Changes to a two-helix minibinder against Coq4

A tyrosine on a loop of the target lay against both helices of the starting binder, offering its ring for packing and a partner for a hydrogen bond. The target was Coq4, a coenzyme Q (ubiquinone) biosynthesis protein from Verrucomicrobiales, and the binder was a 63-residue minibinder. All structures and outcomes here were computed rather than measured, and real binding may differ.

Target sequence: MPTYHPGLQQFLIPLSAGEMTLQSALDTLLEIGNTSDEVPWIVKIMENPSFDFPPFSMFKGRVSLFQHDCIHLVLGRGTTLIDEAFTIGFTMGSSHEMSTMAAKLFGYVAGHWYPKAYRFPSAAQRVYKDAMHLGMVSNSVPLEEVDYRPLLHLTLAEVRSHLGIETELLRSYYRVEAERNPSVEACQRLLS

Starting binder: DDDDEEDEIRRFEAIRAALSIVTRVMARVSKSNSPSSFLEFVIALILNRFLLEAFEKELERRR

Predicted starting complex, target first:
Amino acid sequence: MPTYHPGLQQFLIPLSAGEMTLQSALDTLLEIGNTSDEVPWIVKIMENPSFDFPPFSMFKGRVSLFQHDCIHLVLGRGTTLIDEAFTIGFTMGSSHEMSTMAAKLFGYVAGHWYPKAYRFPSAAQRVYKDAMHLGMVSNSVPLEEVDYRPLLHLTLAEVRSHLGIETELLRSYYRVEAERNPSVEACQRLLS
Amino acid sequence: DDDDEEDEIRRFEAIRAALSIVTRVMARVSKSNSPSSFLEFVIALILNRFLLEAFEKELERRR
């Protein structure tokens, strides 16, 4: 029986839902997150011509919420900070040429320096590191470089196959994550 | 509480945007492995810190 989860913290399209299309999965996520017409102000700043100079110009045309959301869905992750940690770690690892220094710097910044509401708790810091290793050893294409628009009509299973994402590799890790984090619901539900 | 849930959705929007920037700049650092691309990455992390902090202050101001 499908369970309807209207809250953001409860959002998950698990790996087992592989017959769902990427478009349908994305629509489900956006339905939950659509409580305001406002474009995030961070995107508005980056599109403002007054900020078309260094260092701000490096952000022009580089923010892709669509792509980021598609990666979450393809990896079978939700929207909590732990899910973000896995998603960014795996994406970084999928490059297969990841700078160790850059990866460590981000891990420190996200775990210790970012504002409290966005700071990776210790469970998320561990998941981030694990996800990088998993992405590095996986057969995934560099997820950052994928154009997801022509894939929207495919099922999640077909998208994963197309991108080289090994569902059983993910399931194996998600079992480990669930065992390591018995009190964290976001980790416990991944194989539902 | 509706206000807390709306704040969570808005924070999700902010962190998504910040992290999408990080992944893109990280991909450049990994491919080029140059001092200039690494500096770009450092600047992106610093800017994200201050933008996320400003976003939190805006959420508090709306209350």
């Amino acid at each position: 029986m499908p369970t309807y989860h209207p809250g953001l913290q409860q959002f998950l399209i698990p790996l087992s839902a592989g017959e769902m299309t990427l478009q349908s999965a994305l629509d489900t996520l956006l339905e939950i997150g659509n409580t305001s017409d406002e474009v995030p102000w961070i995107v508005k700043i980056m599109e403002n011509p007054s900020f078309d100079f260094p260092p701000f110009s490096m952000f022009k045309g580089r923010v892709s919420l669509f792509q980021h959301d598609c990666i979450h869905l393809v990896l079978g992750r939700g929207t909590t900070l732990i899910d973000e940690a896995f998603t960014i770690g795996f994406t970084m690892g999928s490059s297969h040429e990841m700078s160790t220094m850059a990866a460590k710097l981000f891990g420190y910044v996200a775990g210790h320096w970012y504002p409290k509401a966005y700071r990776f708790p210790s469970a998320a810091q561990r998941v981030y590191k694990d996800a990088m290793h998993l992405g590095m050893v996986s057969n995934s294409v560099p997820l950052e470089e994928v154009d997801y628009r022509p894939l929207l009509h495919l099922t999640l299973a077909e998208v994963r196959s197309h991108l080289g994402i090994e569902t059983e590799l993910l399931r194996s890790y998600y079992r480990v994550e669930a065992e390591r984090n018995p009190s964290v619901e976001a980790c416990q539900r991944l194989l539902s | 509480d509706d206000d807390d849930e709306e704040d969570e959705i808005r924070r999700f929007e902010a962190i998504r945007a910040a992290l999408s920037i990080v992944t893109r700049v990280m991909a450049r650092v990994s491919k080029s492995n140059s001092p200039s691309s690494f500096l770009e990455f450092v600047i992106a992390l610093i800017l994200n810190r201050f933008l996320l902090e400003a976003f939190e202050k805006e959420l508090e101001r709306r209350r």

That tyrosine, Tyr118, shared its loop with Trp113, Tyr114 and Pro115. The target also presented a hydrophobic surface around Ile88 and Phe106, and acidic residues including Asp69 and Glu84. The starting design served as the first lead.

The first variant combined R24S and F38Y and was predicted to leave binding about the same. On binder helix 1, Ser24 kept the arginine's contact with target Arg62 but lost its hydrogen bond to Gln67. On helix 2, Tyr38 stayed against target Met101, gave up Ala102 and hydrogen-bonded to Ser99. The gains and losses may have cancelled, and neither change was kept.

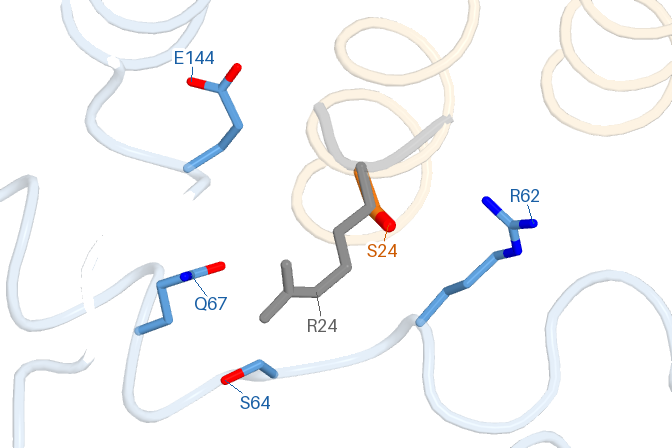
R24S with target Arg62, Ser64, Gln67 and Glu144, showing the old side chain in gray, the new one in orange and target residues in blue. Only one of the repeated predictions is pictured each time, with dashes for its possible hydrogen bonds; the description keeps to bonds found in a majority of the models.

F41Y, in helix 2, was expected to hurt badly. The phenylalanine had rested on target Ala102 and Leu105, and the variant could not be placed reliably. Tyrosine adds only a hydroxyl, so this nonpolar patch probably had no room or no hydrogen-bonding partner for it.

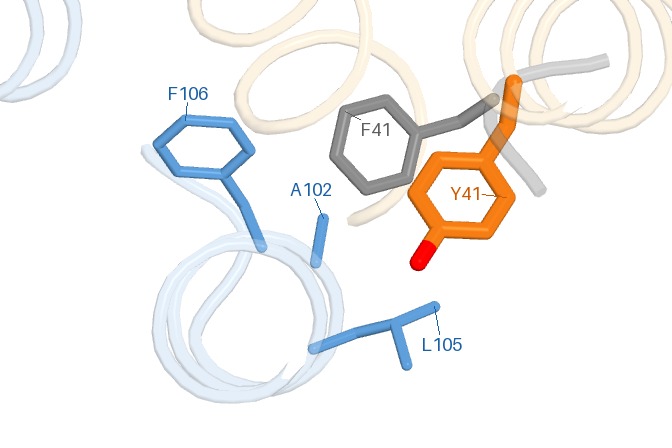
F41Y overlaid on the earlier pose, with target Ala102, Leu105 and Phe106.

V22R, in helix 1, was predicted to weaken binding greatly. The valine had sat against target Ile88 and Phe106, while the arginine's position was uncertain. A long, charged side chain would presumably be costly to bury there.

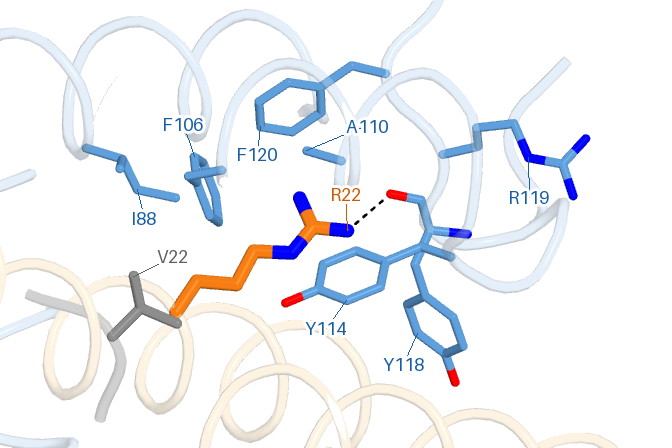
V22R with target Ile88, Phe106, Tyr114 and Phe120.

Next came T23S, which was predicted to strengthen binding and became the current lead. The helix 1 threonine had packed against target Ile88 and Thr91, whereas serine hydrogen-bonded to Glu144. Removing the methyl group may have let the hydroxyl turn toward that carboxylate. Binder Ser20 also gained a hydrogen bond to the backbone of target Ser64, so the benefit may have depended on how the surrounding helix settled.

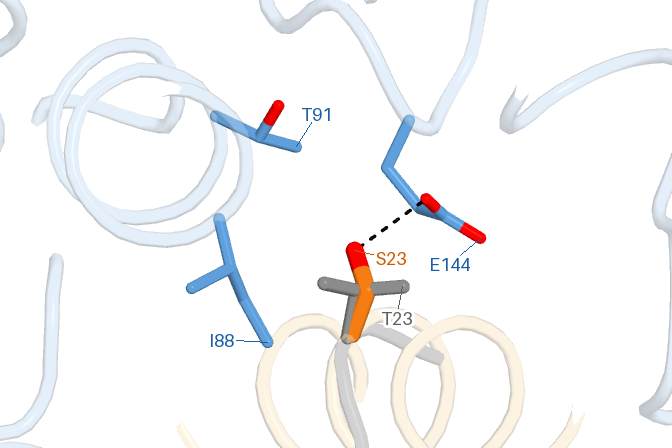
T23S with target Ile88, Thr91 and Glu144.

Together, R16G and L45H were expected to hurt severely. In helix 1, Arg16 had lain along target Leu65 and His68 and formed a salt bridge with Asp69. In helix 2, Leu45 had covered target Leu105, Phe106 and Val109. No dependable complex emerged, and either change could have been responsible: glycine removes the salt bridge and tends to loosen a helix, while histidine brings polar atoms to a greasy patch.

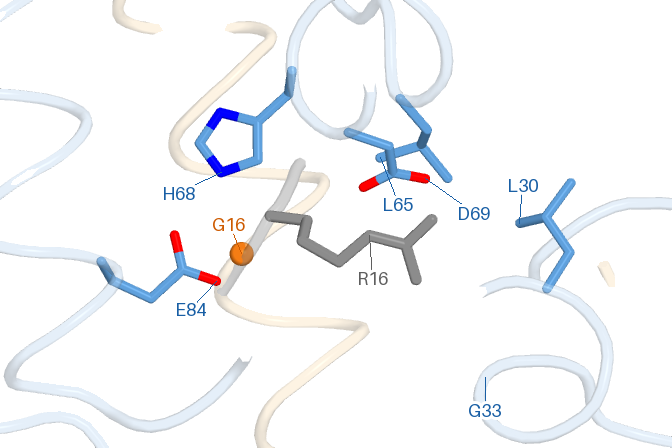
R16G overlaid on the earlier pose, with target Leu65, His68 and Asp69.

The variant carrying I15L, R49F and E58P was predicted to weaken binding. Binder Leu15 still touched target Tyr118. In helix 2, Phe49 retained the packing against target Trp113, Tyr114 and Pro115 but could not replace the arginine's hydrogen bond to the Trp113 backbone. Binder Pro58 lost the glutamate's contact with target Trp41 and may have disturbed its own helix. The cost could not be assigned to one change.

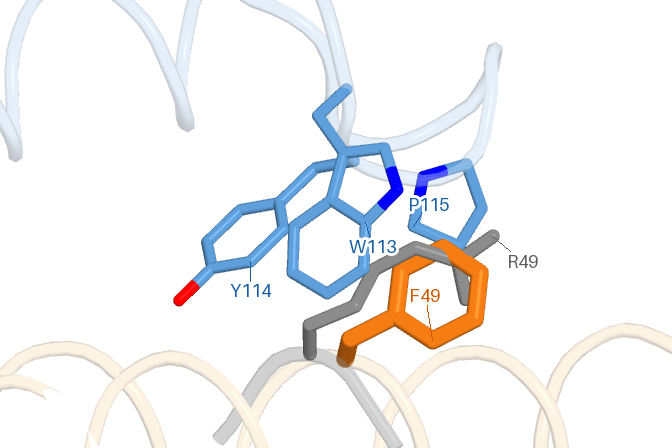
R49F with target Trp113, Tyr114 and Pro115.

With F12Y, E40R and R49E, predicted binding weakened sharply, and the binder's placement was unclear. The old contacts suggested several causes. Binder Phe12 had nestled among target Leu8, Leu29 and Thr79, where a hydroxyl might fit poorly. Reversing the charge of binder Glu40 would turn its salt bridge with target Arg62 into a repulsion, and a glutamate at position 49 could not donate a hydrogen bond to the target loop.

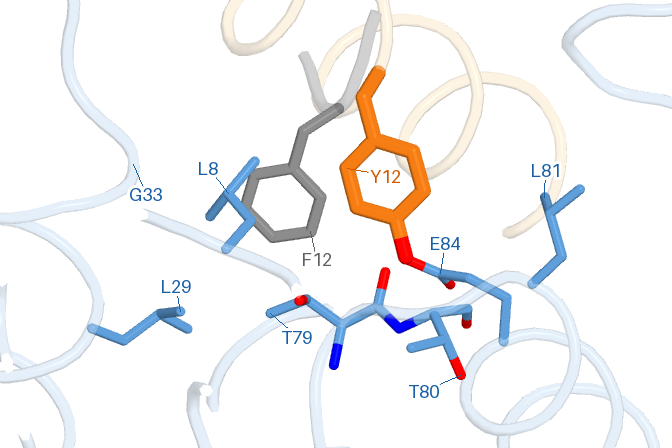
F12Y overlaid on the earlier pose, with target Leu8, Leu29 and Thr79.

L19E, V29I and I46H came as a set and were expected to hurt greatly. Binder Leu19 had contacted target Glu84, Ile88 and Phe106, so a glutamate would put charge beside both hydrophobic residues and another acid. Binder Val29 had only grazed target Ser99 and Ala102, and binder Ile46 had leaned on target Trp113. L19E seemed the likeliest cause, though there was no trustworthy structure to check.

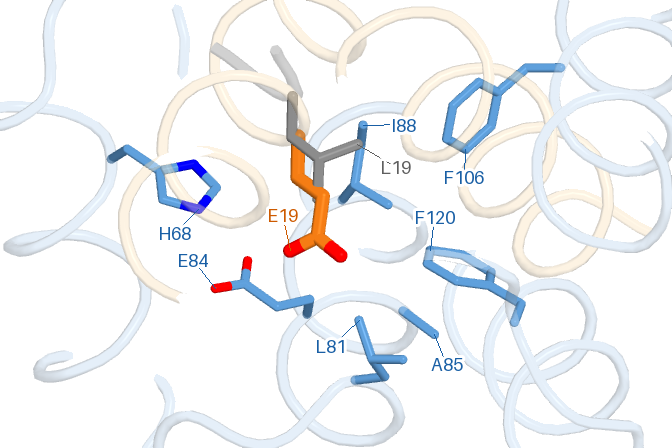
L19E overlaid on the earlier pose, with target Glu84, Ile88 and Phe106.

F12I alone was expected to make little difference and was not kept. The helix 1 isoleucine held on to target Leu8 and exchanged Leu29 and Thr79 for Gln9, which also gained a hydrogen bond from binder Glu8. This position apparently did not require an aromatic ring.

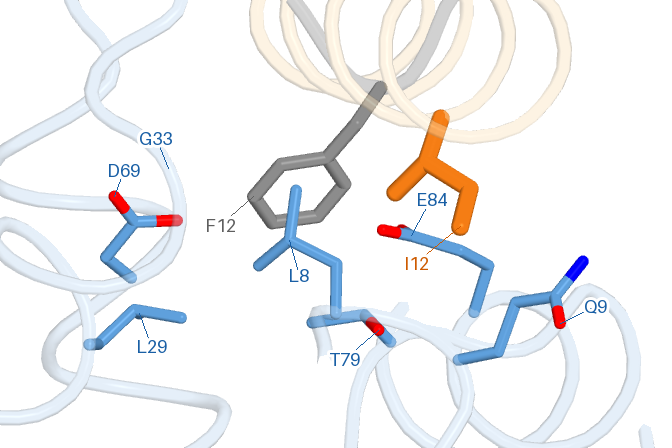
F12I with target Leu8, Gln9, Leu29 and Thr79.

The single change R49A was predicted to weaken binding. Alanine still reached target Tyr114 but lost Trp113 and Pro115, along with the backbone hydrogen bond. Since phenylalanine had preserved the packing in another variant that also fell behind, arginine probably suited this loop through both its length and its hydrogen-bonding tip.

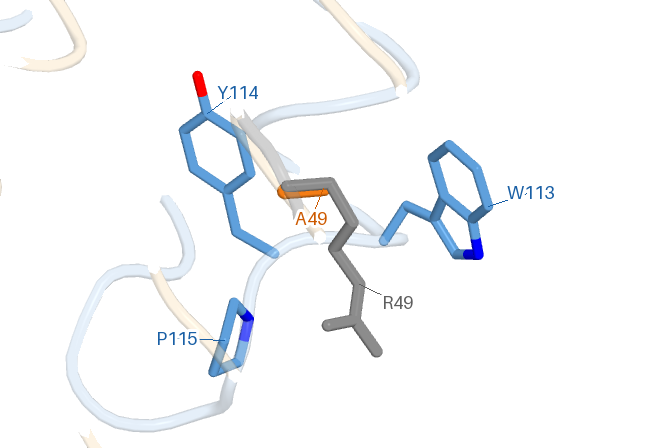
R49A with target Trp113, Tyr114 and Pro115.

Pairing S30H with L59N was expected to hurt. Near the end of helix 1, Ser30 had touched target Met98 and hydrogen-bonded to the Ser99 backbone. Histidine kept both, added Met92 and hydrogen-bonded to Ser95, while binder position 59 made no lasting contact before or after. These local contacts did not explain the result, although the loss of a salt bridge between binder Lys31 and target Glu145 may have contributed.

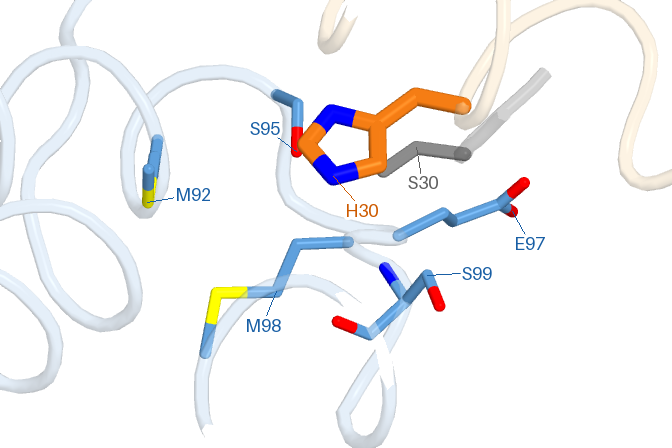
S30H with target Met92, Ser95, Met98 and Ser99.

A variant with S20N, V22L and E53W was predicted to weaken binding by a wide margin and gave no reliable arrangement of the two proteins. Binder Ser20 had hydrogen-bonded to the target backbone at Arg62 and Ser64, binder Val22 had met target Ile88 and Phe106, and binder Glu53 had merely brushed target Pro115. Every replacement was larger, so crowding was plausible, particularly at the two helix 1 positions.

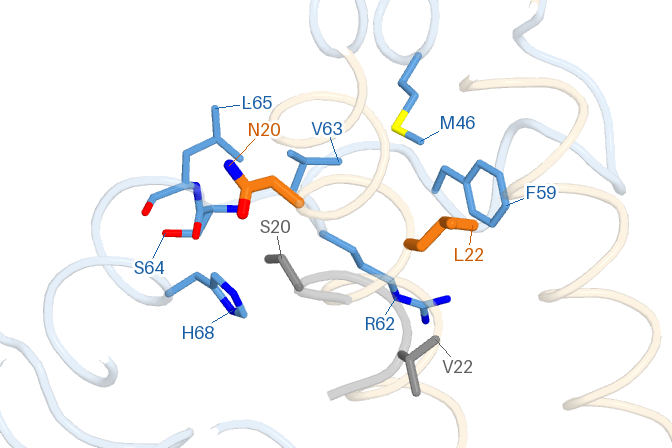
S20N and V22L overlaid on the earlier pose, with target Arg62, Val63, Ser64 and His68.

L19F, S30N and L52F together were expected to help, and all three entered the current lead. Binder Phe19 kept the leucine's contacts with target Glu84, Ile88 and Phe106 and extended to Tyr114 and Phe120, suggesting that the ring filled an aromatic pocket more fully. Binder Asn30 added target Met92 and a hydrogen bond to Ser95, much as histidine had, so those contacts alone seemed insufficient to explain a gain. Binder Phe52 met the same target residues as the leucine: Tyr114, Pro115 and Tyr118. No change was tested separately.

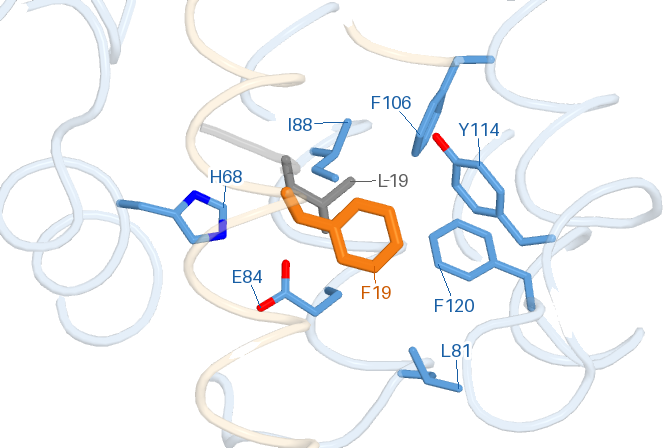
L19F with target Glu84, Ile88, Phe106, Tyr114 and Phe120.

Adding E13R and F55L was predicted to strengthen binding, and both were carried forward. In helix 1, Glu13 had scarcely reached target Gly33 and Asn34, whereas arginine formed a salt bridge with Glu47. In helix 2, position 55 moved from target Trp41 to Pro40, Ile42 and Val43, an aliphatic patch well suited to leucine. The charge pair, the repacking or both could have supplied the gain.

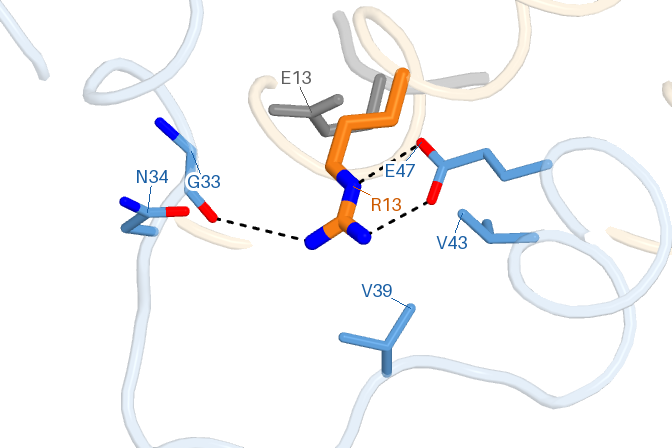
E13R with target Gly33, Asn34, Val43 and Glu47.

V25A, R28K and F52L left predicted binding essentially unchanged, and the current lead stood. Binder position 25 had no steady partner either way, while Lys28 found a hydrogen bond to target Ser57 that the arginine had lacked. Binder Leu52 touched target Met46, Tyr114, Pro115 and Tyr118, just as the phenylalanine had.

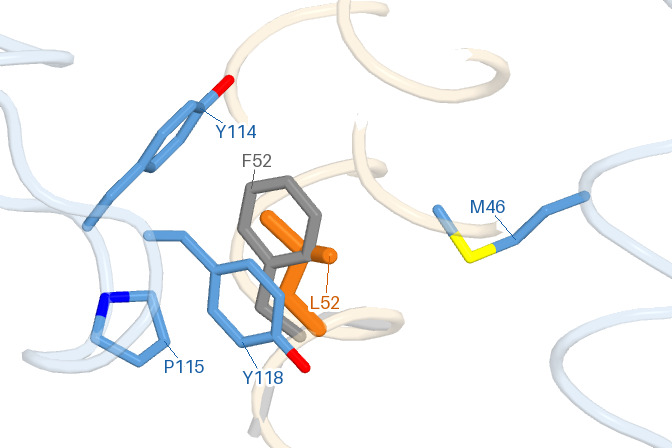
F52L with target Met46, Tyr114, Pro115 and Tyr118.

S23T with F52L was expected neither to help nor to hurt, and was not adopted. Binder Thr23 traded the hydrogen bond to target Glu144 for packing against Thr91, and leucine again matched the phenylalanine's partners. Serine's earlier advantage may therefore have depended on its surroundings, and the ring at position 52 appeared dispensable.

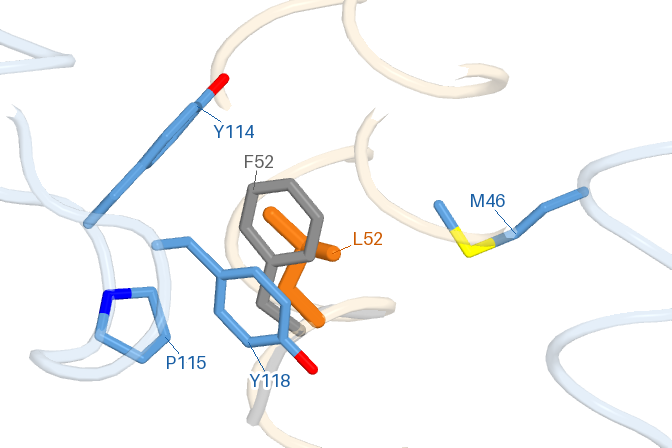
F52L beside target Met46 and loop residues Tyr114, Pro115 and Tyr118.

The best design overall carried E13R, L19F, T23S, S30N, L52F and F55L. It had a confidently modelled interface and was predicted to bind far better than the start.

Final binder: DDDDEEDEIRRFRAIRAAFSIVSRVMARVNKSNSPSSFLEFVIALILNRFLFEALEKELERRR

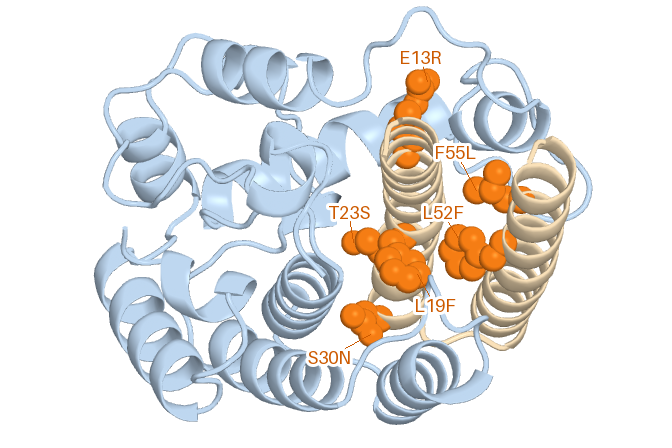
The whole final complex, with the target in pale blue, the binder in pale orange and side chains that differ from the start as orange spheres.

For this target, the predictions favored a hydrophobic center, with binder Phe19, Val22, Phe41 and Leu45 gathered around target Phe106. Around it they favored arginines with specific partners: position 13 with target Glu47, position 16 with target Asp69 and, best supported, position 49 with the backbone of target Trp113. The best design also set a small hydroxyl side chain at 23 against target Glu144, an asparagine at 30 against target Ser95, and a leucine at 55 against target Pro40, Ile42 and Val43. Binder positions 12 and 52 seemed to accept either aromatic or aliphatic hydrophobic residues.

The predictions argued against polarity or charge in the center, most clearly tyrosine at binder position 41 and arginine at 22, and against shortening Arg49. Glutamate at 19, histidine at 45, extra bulk at 20 and 22, and glycine or proline within the helices also looked unfavorable, though each was seen only alongside other changes.